The target is a phospholipid/glycerol acyltransferase domain-containing protein from Bacteroidota. Its binding site is a largely hydrophobic helical surface, bordered by strands and loops that carry several charged side chains.

Target sequence: MRWELIGSFPDNKKVLIIAAPHTSIQDFIMGWLGLHSFGISAKFIIKKEFFFFPVGPIIRALGAVPVKRGDRNNDMVAQMVEQYKKRDSFFLVITPEGTRKKVKRWKKGFHQIAIQAGVPIVISTVDYGKKQLGVLSTFNPTEDFDADVKNIKEYYIGVVAKYPECFTLKN

Starting binder, an 81-residue minibinder: RPRPRPSLLSAKKQERYRAALDFLDGFFDRMERIKRRLRRRARGGGGGDEEVERAIRRFERLQMIVMLVIVIALVRYVDNA

Predicted complex (target, then binder):
Amino acid sequence: MRWELIGSFPDNKKVLIIAAPHTSIQDFIMGWLGLHSFGISAKFIIKKEFFFFPVGPIIRALGAVPVKRGDRNNDMVAQMVEQYKKRDSFFLVITPEGTRKKVKRWKKGFHQIAIQAGVPIVISTVDYGKKQLGVLSTFNPTEDFDADVKNIKEYYIGVVAKYPECFTLKN
Amino acid sequence: RPRPRPSLLSAKKQERYRAALDFLDGFFDRMERIKRRLRRRARGGGGGDEEVERAIRRFERLQMIVMLVIVIALVRYVDNA
């Protein structure tokens, strides 16, 4: 069974791309390659601990932006909103889970960025069950984070993560 | 219905991207098998657990570096084809 590319990106020059499930580093590498096939030059937030030589220069070339995870979410949100404001086009990829471990709650950062930057959310996936990678839908966020997350998670029903035990849509 | 930003590439380039994805998936599966094999040997050896886990961490870092380099090369190759 072969991997297939699915969906399409909207015509917008600025979007926020969410990537889920995120249970492995393989997801990131596969996702990045797949996004390139859509002609998207995306920026990714990567923990600063990965910016060691020789990995650091390589991932910067791929679009990586270092972040100090766990300090203050507002600093990251403000930095990304500023990136959207000062560029003519900007395609930020965020993993709403925030970690490759199982989480019940998605982090608010992606939603806060999308709302404050005034951009739609592109719902992307890497599905190891169907061997499909790409765009499930484009979503216009509202002020109701909990309702938005519930609606977004509905698109992921049936999607199989690399490590299914680390991915849940419940709670 | 908004017009999508650049659609998928030509059929030939799309096939190359699909092949690259299949290769990466297979590569990661093989790497996981190697790591599982190493852990089984350490369990049987008893005294080498810490050294084996250190070797697995180094292997994972090398694996990451190799895969990132391969991905960059593949993207450049496909884009230039």

All structures and outcomes here are model predictions, and experiments might show something different.

The binder met the site with two helices. On the first, L21, L24 and F28 lay against target residues including W3, I29, M30 and L33, while E15, D22, D25 and D29 formed salt bridges. The second helix reached the target's I25, W32 and H36.

Trial 1, R5T, left predicted binding about the same. In the binder's N-terminal loop, arginine had rested against the target's D11, whereas threonine found no lasting partner. That contact appeared dispensable, and the starting binder remained the best design so far.

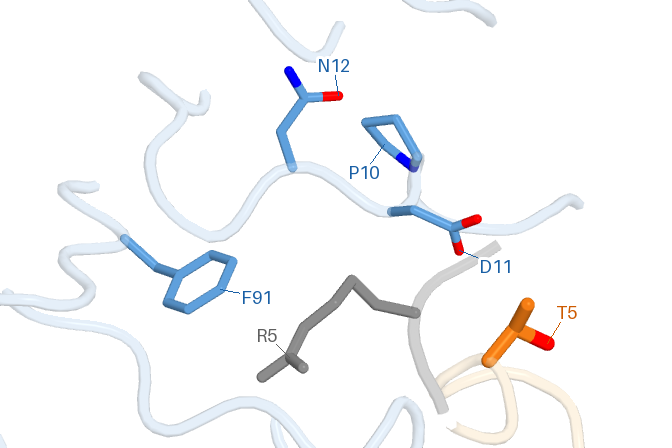
R5T near target P10, D11, N12 and F91, with the old side chain gray, the new one orange and target residues blue. Only one of the repeated predictions is pictured each time, with dashes for its possible hydrogen bonds; the text goes by what most predictions agree on, which may be fewer bonds.

In trial 2, L8G made no real difference to predicted affinity. This loop leucine had only grazed the target's F38, so removing its side chain gave up little. The edit was not kept.

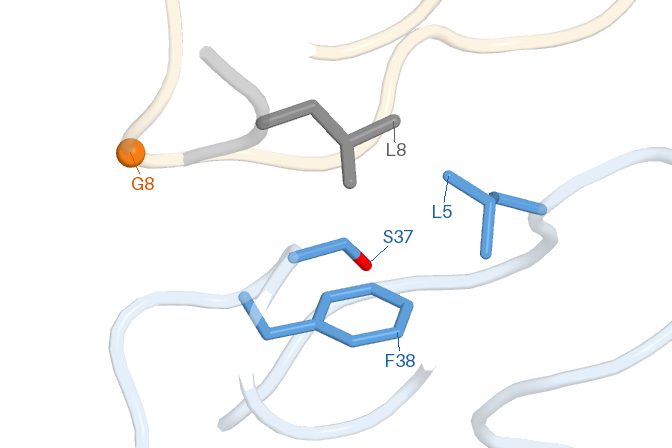
L8G beside target L5, S37 and F38.

Trial 3 combined P4N, L9D and A20G, and the modelled interface held level. Binder position 4 stayed free of the target, position 9 lost a faint contact with target S37, and position 20 still brushed target L33. These peripheral edits were set aside.

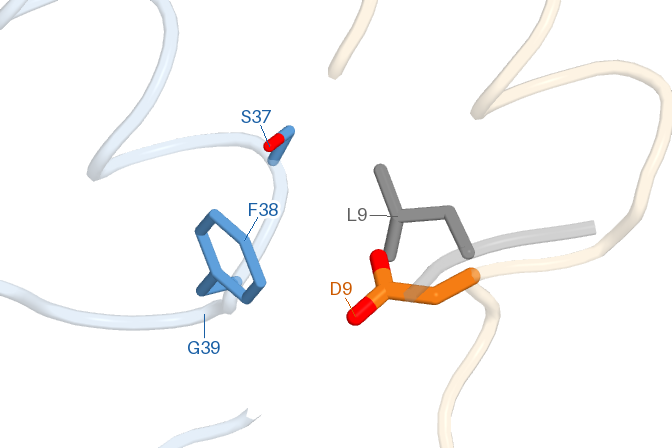
L9D near target S37, F38 and G39.

With P4Y, E15K and R61Y in trial 4, predicted binding was essentially unchanged. The new Y4 settled against the target's G39, position 15 lost its salt bridge to target R2, and position 61 made no stable contact before or after. Either the gain and loss cancelled or neither mattered much, and none of the edits was kept.

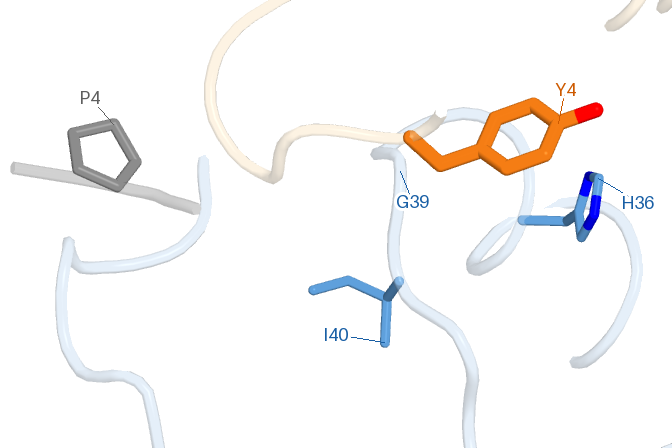
P4Y near target H36, G39 and I40, with the old binder laid onto the new pose.

Trial 5 introduced D25K, F28H and E32K, and predicted binding was far weaker. The variant could not be placed reliably, so only the old contacts offer clues. Binder D25 had hydrogen-bonded to target W3 and Q26 and paired with K131 and K162, lysines that would probably repel another lysine. Binder F28 had covered target Q26 and I29, while E32 had only skimmed Y163. The edits' separate effects are unknown, and all were dropped.

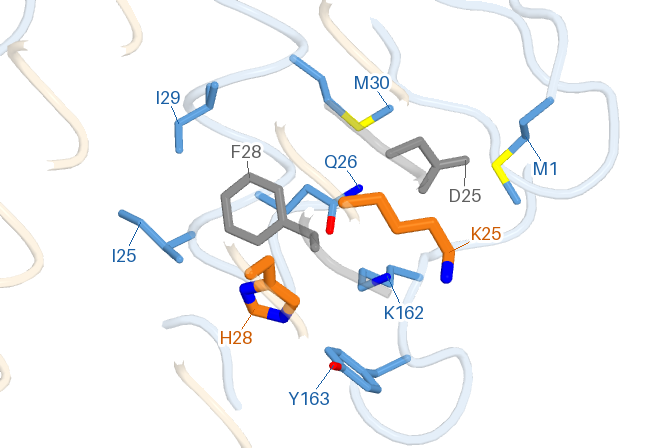
D25K and F28H among target M1, I25, Q26, I29, M30, K162 and Y163.

P2V, R18K and L21R, in trial 6, were computed to be strongly unfavorable and were discarded. No dependable pose emerged. Binder P2 had been free of the target, and R18 had lain along target W3 and E4. Binder L21 had nestled among target W3, M30, L33 and L133, so the likeliest cause was a charge forced into nonpolar surroundings.

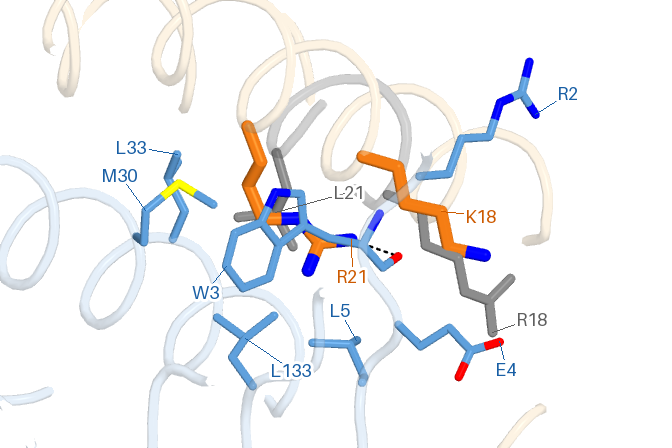
L21R and R18K with target R2, W3, E4, L5, M30, L33 and L133.

Under P4V, R5K and F28L in trial 7, the modelled interface deteriorated sharply, leaving the binder's position uncertain. Loop positions 4 and 5 had tolerated other substitutions, so suspicion fell on F28L. Leucine is hydrophobic too, but may not cover the target's Q26 and I29 as a flat ring does. These edits were also dropped.

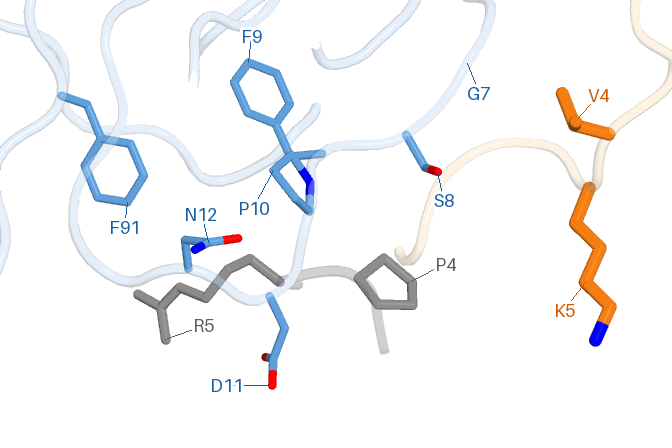
R5K and P4V near target G7 through N12 and F91, with the variant laid onto the earlier design's pose.

Trial 8 made L8Q, F28H and E32K, and predicted affinity was much lower, with no trustworthy pose. Binder D25 was intact this time, and L8 had already seemed expendable. That pointed to the more polar ring at position 28, the positive charge at position 32 near target Y163 and K162, or both. Nothing was carried forward.

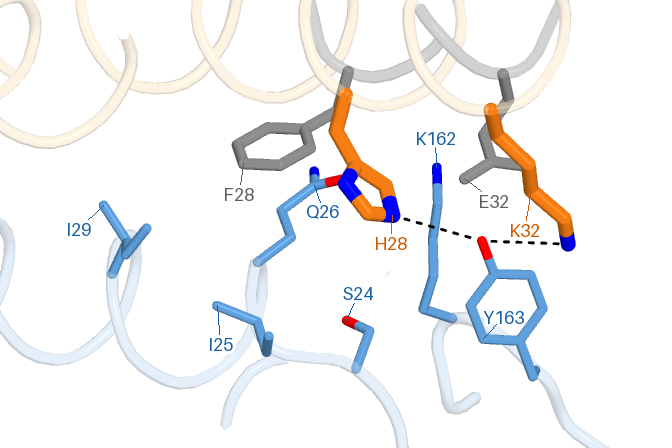
F28H and E32K beside target S24, I25, Q26, I29, K162 and Y163.

For P2M, D22N, F28K and V69I in trial 9, predicted binding was far weaker, and the complex could not be modelled with confidence. Binder positions 2 and 69 had made no lasting target contact. D22N removed the charge that had paired with target R2, and F28K put a charged chain where a ring had met target I29. Either could have contributed, and the variant was discarded.

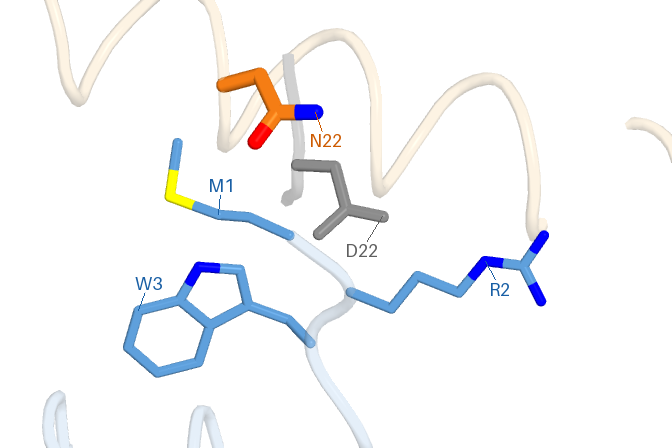
D22N next to target M1, R2 and W3.

Trial 10 brought R3Y, L8F, R18L and D25S, which together were computed to be unfavorable. With no reliable pose, the explanation is tentative. Binder R3 and L8 had contributed little contact, and R18 had lain against target W3 and E4. Serine at position 25 is short and neutral, so it could not reproduce the salt bridges to the target's lysines. The starting binder was still the best design so far.

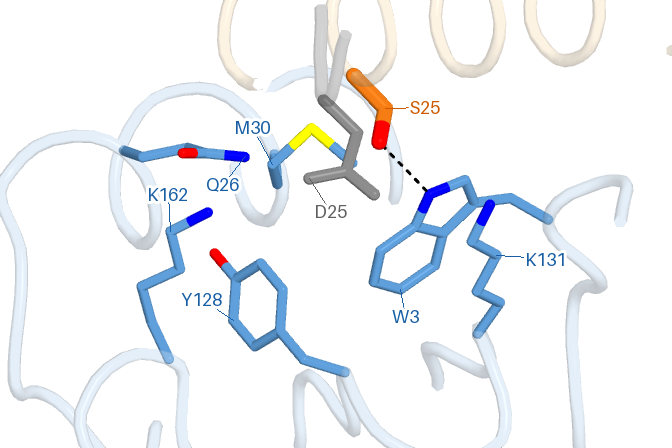
D25S among target W3, Q26, M30, Y128, K131 and K162.

In trial 11, R18E made predicted binding stronger. The arginine had rested on the target's W3 and E4. Glutamate kept those contacts and added a salt bridge to target R2, along with contact to L5 and a hydrogen bond to its backbone. An acid plausibly suits this strand edge because, unlike arginine, lysine or leucine, it can accept a backbone hydrogen bond and complement the nearby positive charge. Binder Y17 and L21 also reached target L5, and R61 met F52, although V75 lost its contact with H36. This became the best design so far.

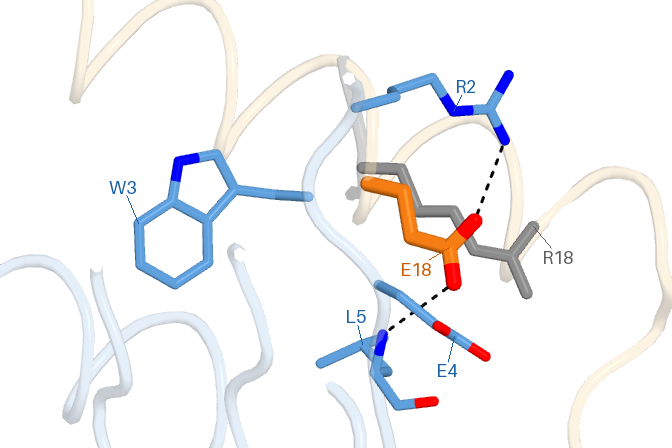
R18E alongside target R2, W3, E4 and L5.

Trial 12 added R16Q to that design, and predicted affinity hardly moved. Neither side chain at this first-helix position engaged the target, which probably explains the indifference. A few contacts came and went elsewhere, and the edit was not kept.

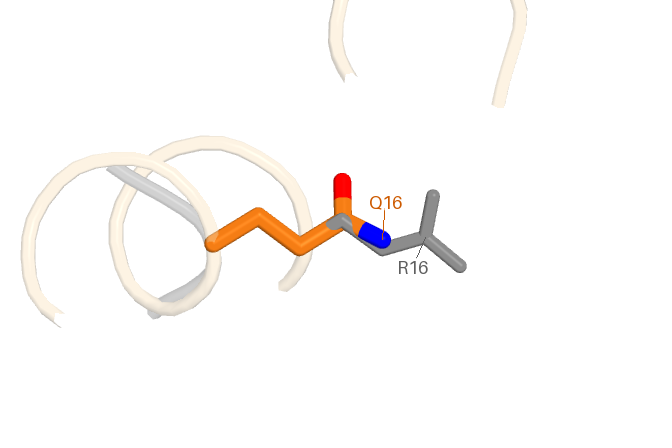
R16Q, with no target residue close enough to be drawn.

When trial 13 made R1E, D22F, M64E and L68F, the modelled interface deteriorated. Binder position 1 remained out of contact. F22 only brushed the target's first residues, losing the aspartate's hydrogen bond to the W3 backbone. On the second helix, M64 had touched target I25, F50 and V55, but glutamate engaged none of them, as might be expected of a charge facing a greasy patch. L68 had spanned target V55, I58 and I59, whereas phenylalanine kept only I58. Any of these losses could have mattered, and the edits were dropped.

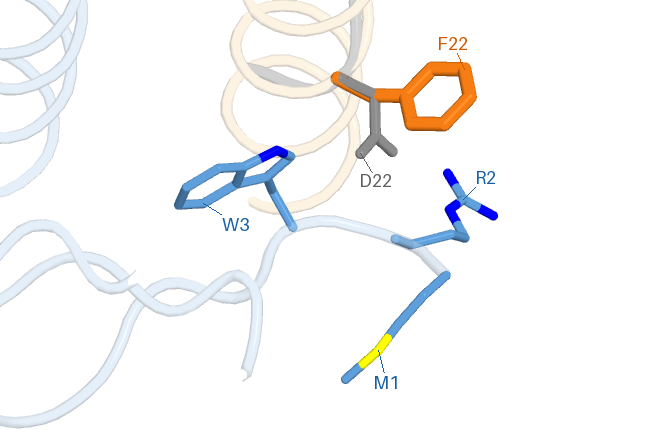
D22F next to target M1, R2 and W3.

S7A, I65F and V71L in trial 14 gave higher predicted affinity. In the loop, position 7 merely traded a light touch on target S8 for one on F38. On the second helix, F65 kept the isoleucine's contact with target P54 and added I58, while L71 extended the valine's contact with W32 to I29 and L33. The larger side chains probably covered more nonpolar surface, though no edit was tested alone. All three joined R18E in the best design so far.

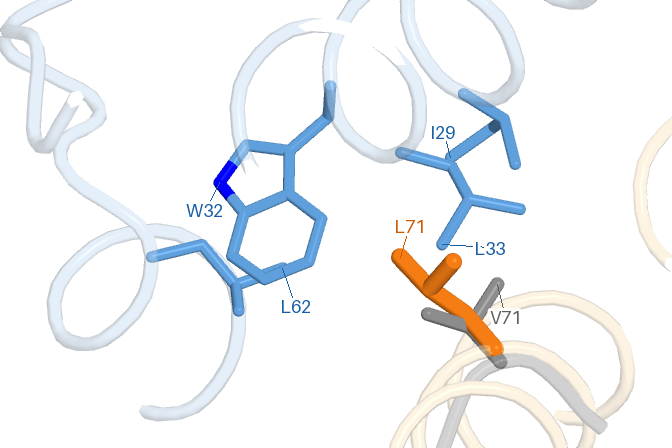
V71L among target I29, W32, L33 and L62.

Trial 15 applied Q14L, L21F, M64I and L74Q to that design, and the modelled interface improved. Binder L14 sat against the target's L5, which glutamine had only grazed. F21 retained the leucine's contacts with target W3, L5, M30, L33 and L133 and also reached G34, suggesting room for a larger nonpolar group. I64 preserved the contacts with target F50 and V55, and Q74 lightly touched L33. Better hydrophobic packing is a reasonable explanation, but the credit belongs to the set, which was kept whole.

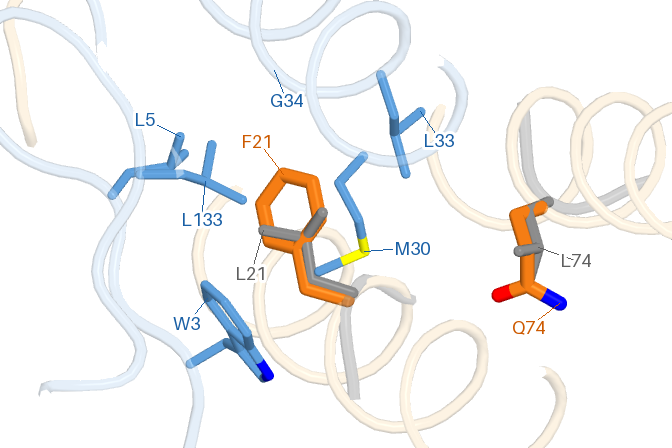
L21F and L74Q with target W3, L5, M30, L33, G34 and L133.

The best design overall carried S7A, Q14L, R18E, L21F, M64I, I65F, V71L and L74Q. Its predicted binding was far stronger than the starting binder's, and its interface was modelled with confidence.

Final sequence: RPRPRPALLSAKKLERYEAAFDFLDGFFDRMERIKRRLRRRARGGGGGDEEVERAIRRFERLQIFVMLVILIAQVRYVDNA

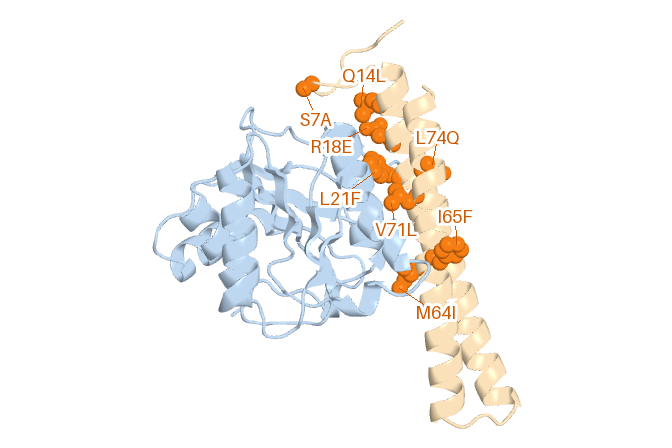
The whole final complex, with the target pale blue, the binder pale orange and side chains that differ from the start as orange spheres.

For this target, the predictions favor a broad hydrophobic face with acids along its edge. On the binder's first helix, that means leucine at 14 against target L5, a large nonpolar residue at 21 between W3 and L33, and leucine at 24 on I29 and M30. Phenylalanine appears preferred at 28, since every variant replacing it had much weaker predicted binding, though always alongside other edits. On the second helix, nonpolar residues at 64, 65, 68 and 71 cover the target's F50 to I59 stretch and its I29, W32 and L33.

Among the binder's acids, E18 has the only support from a single edit, and its hydrogen bond to the target's L5 backbone persisted in the final model. D22 bonds to the backbone of target W3, and D25 and D29 pair with target K162. The predictions argue, more tentatively, against charges at binder positions 21, 28 and 64, against giving up the acids at 22 and 25, and against a bulky ring at 68. Edits to the N-terminal loop showed no clear benefit of their own.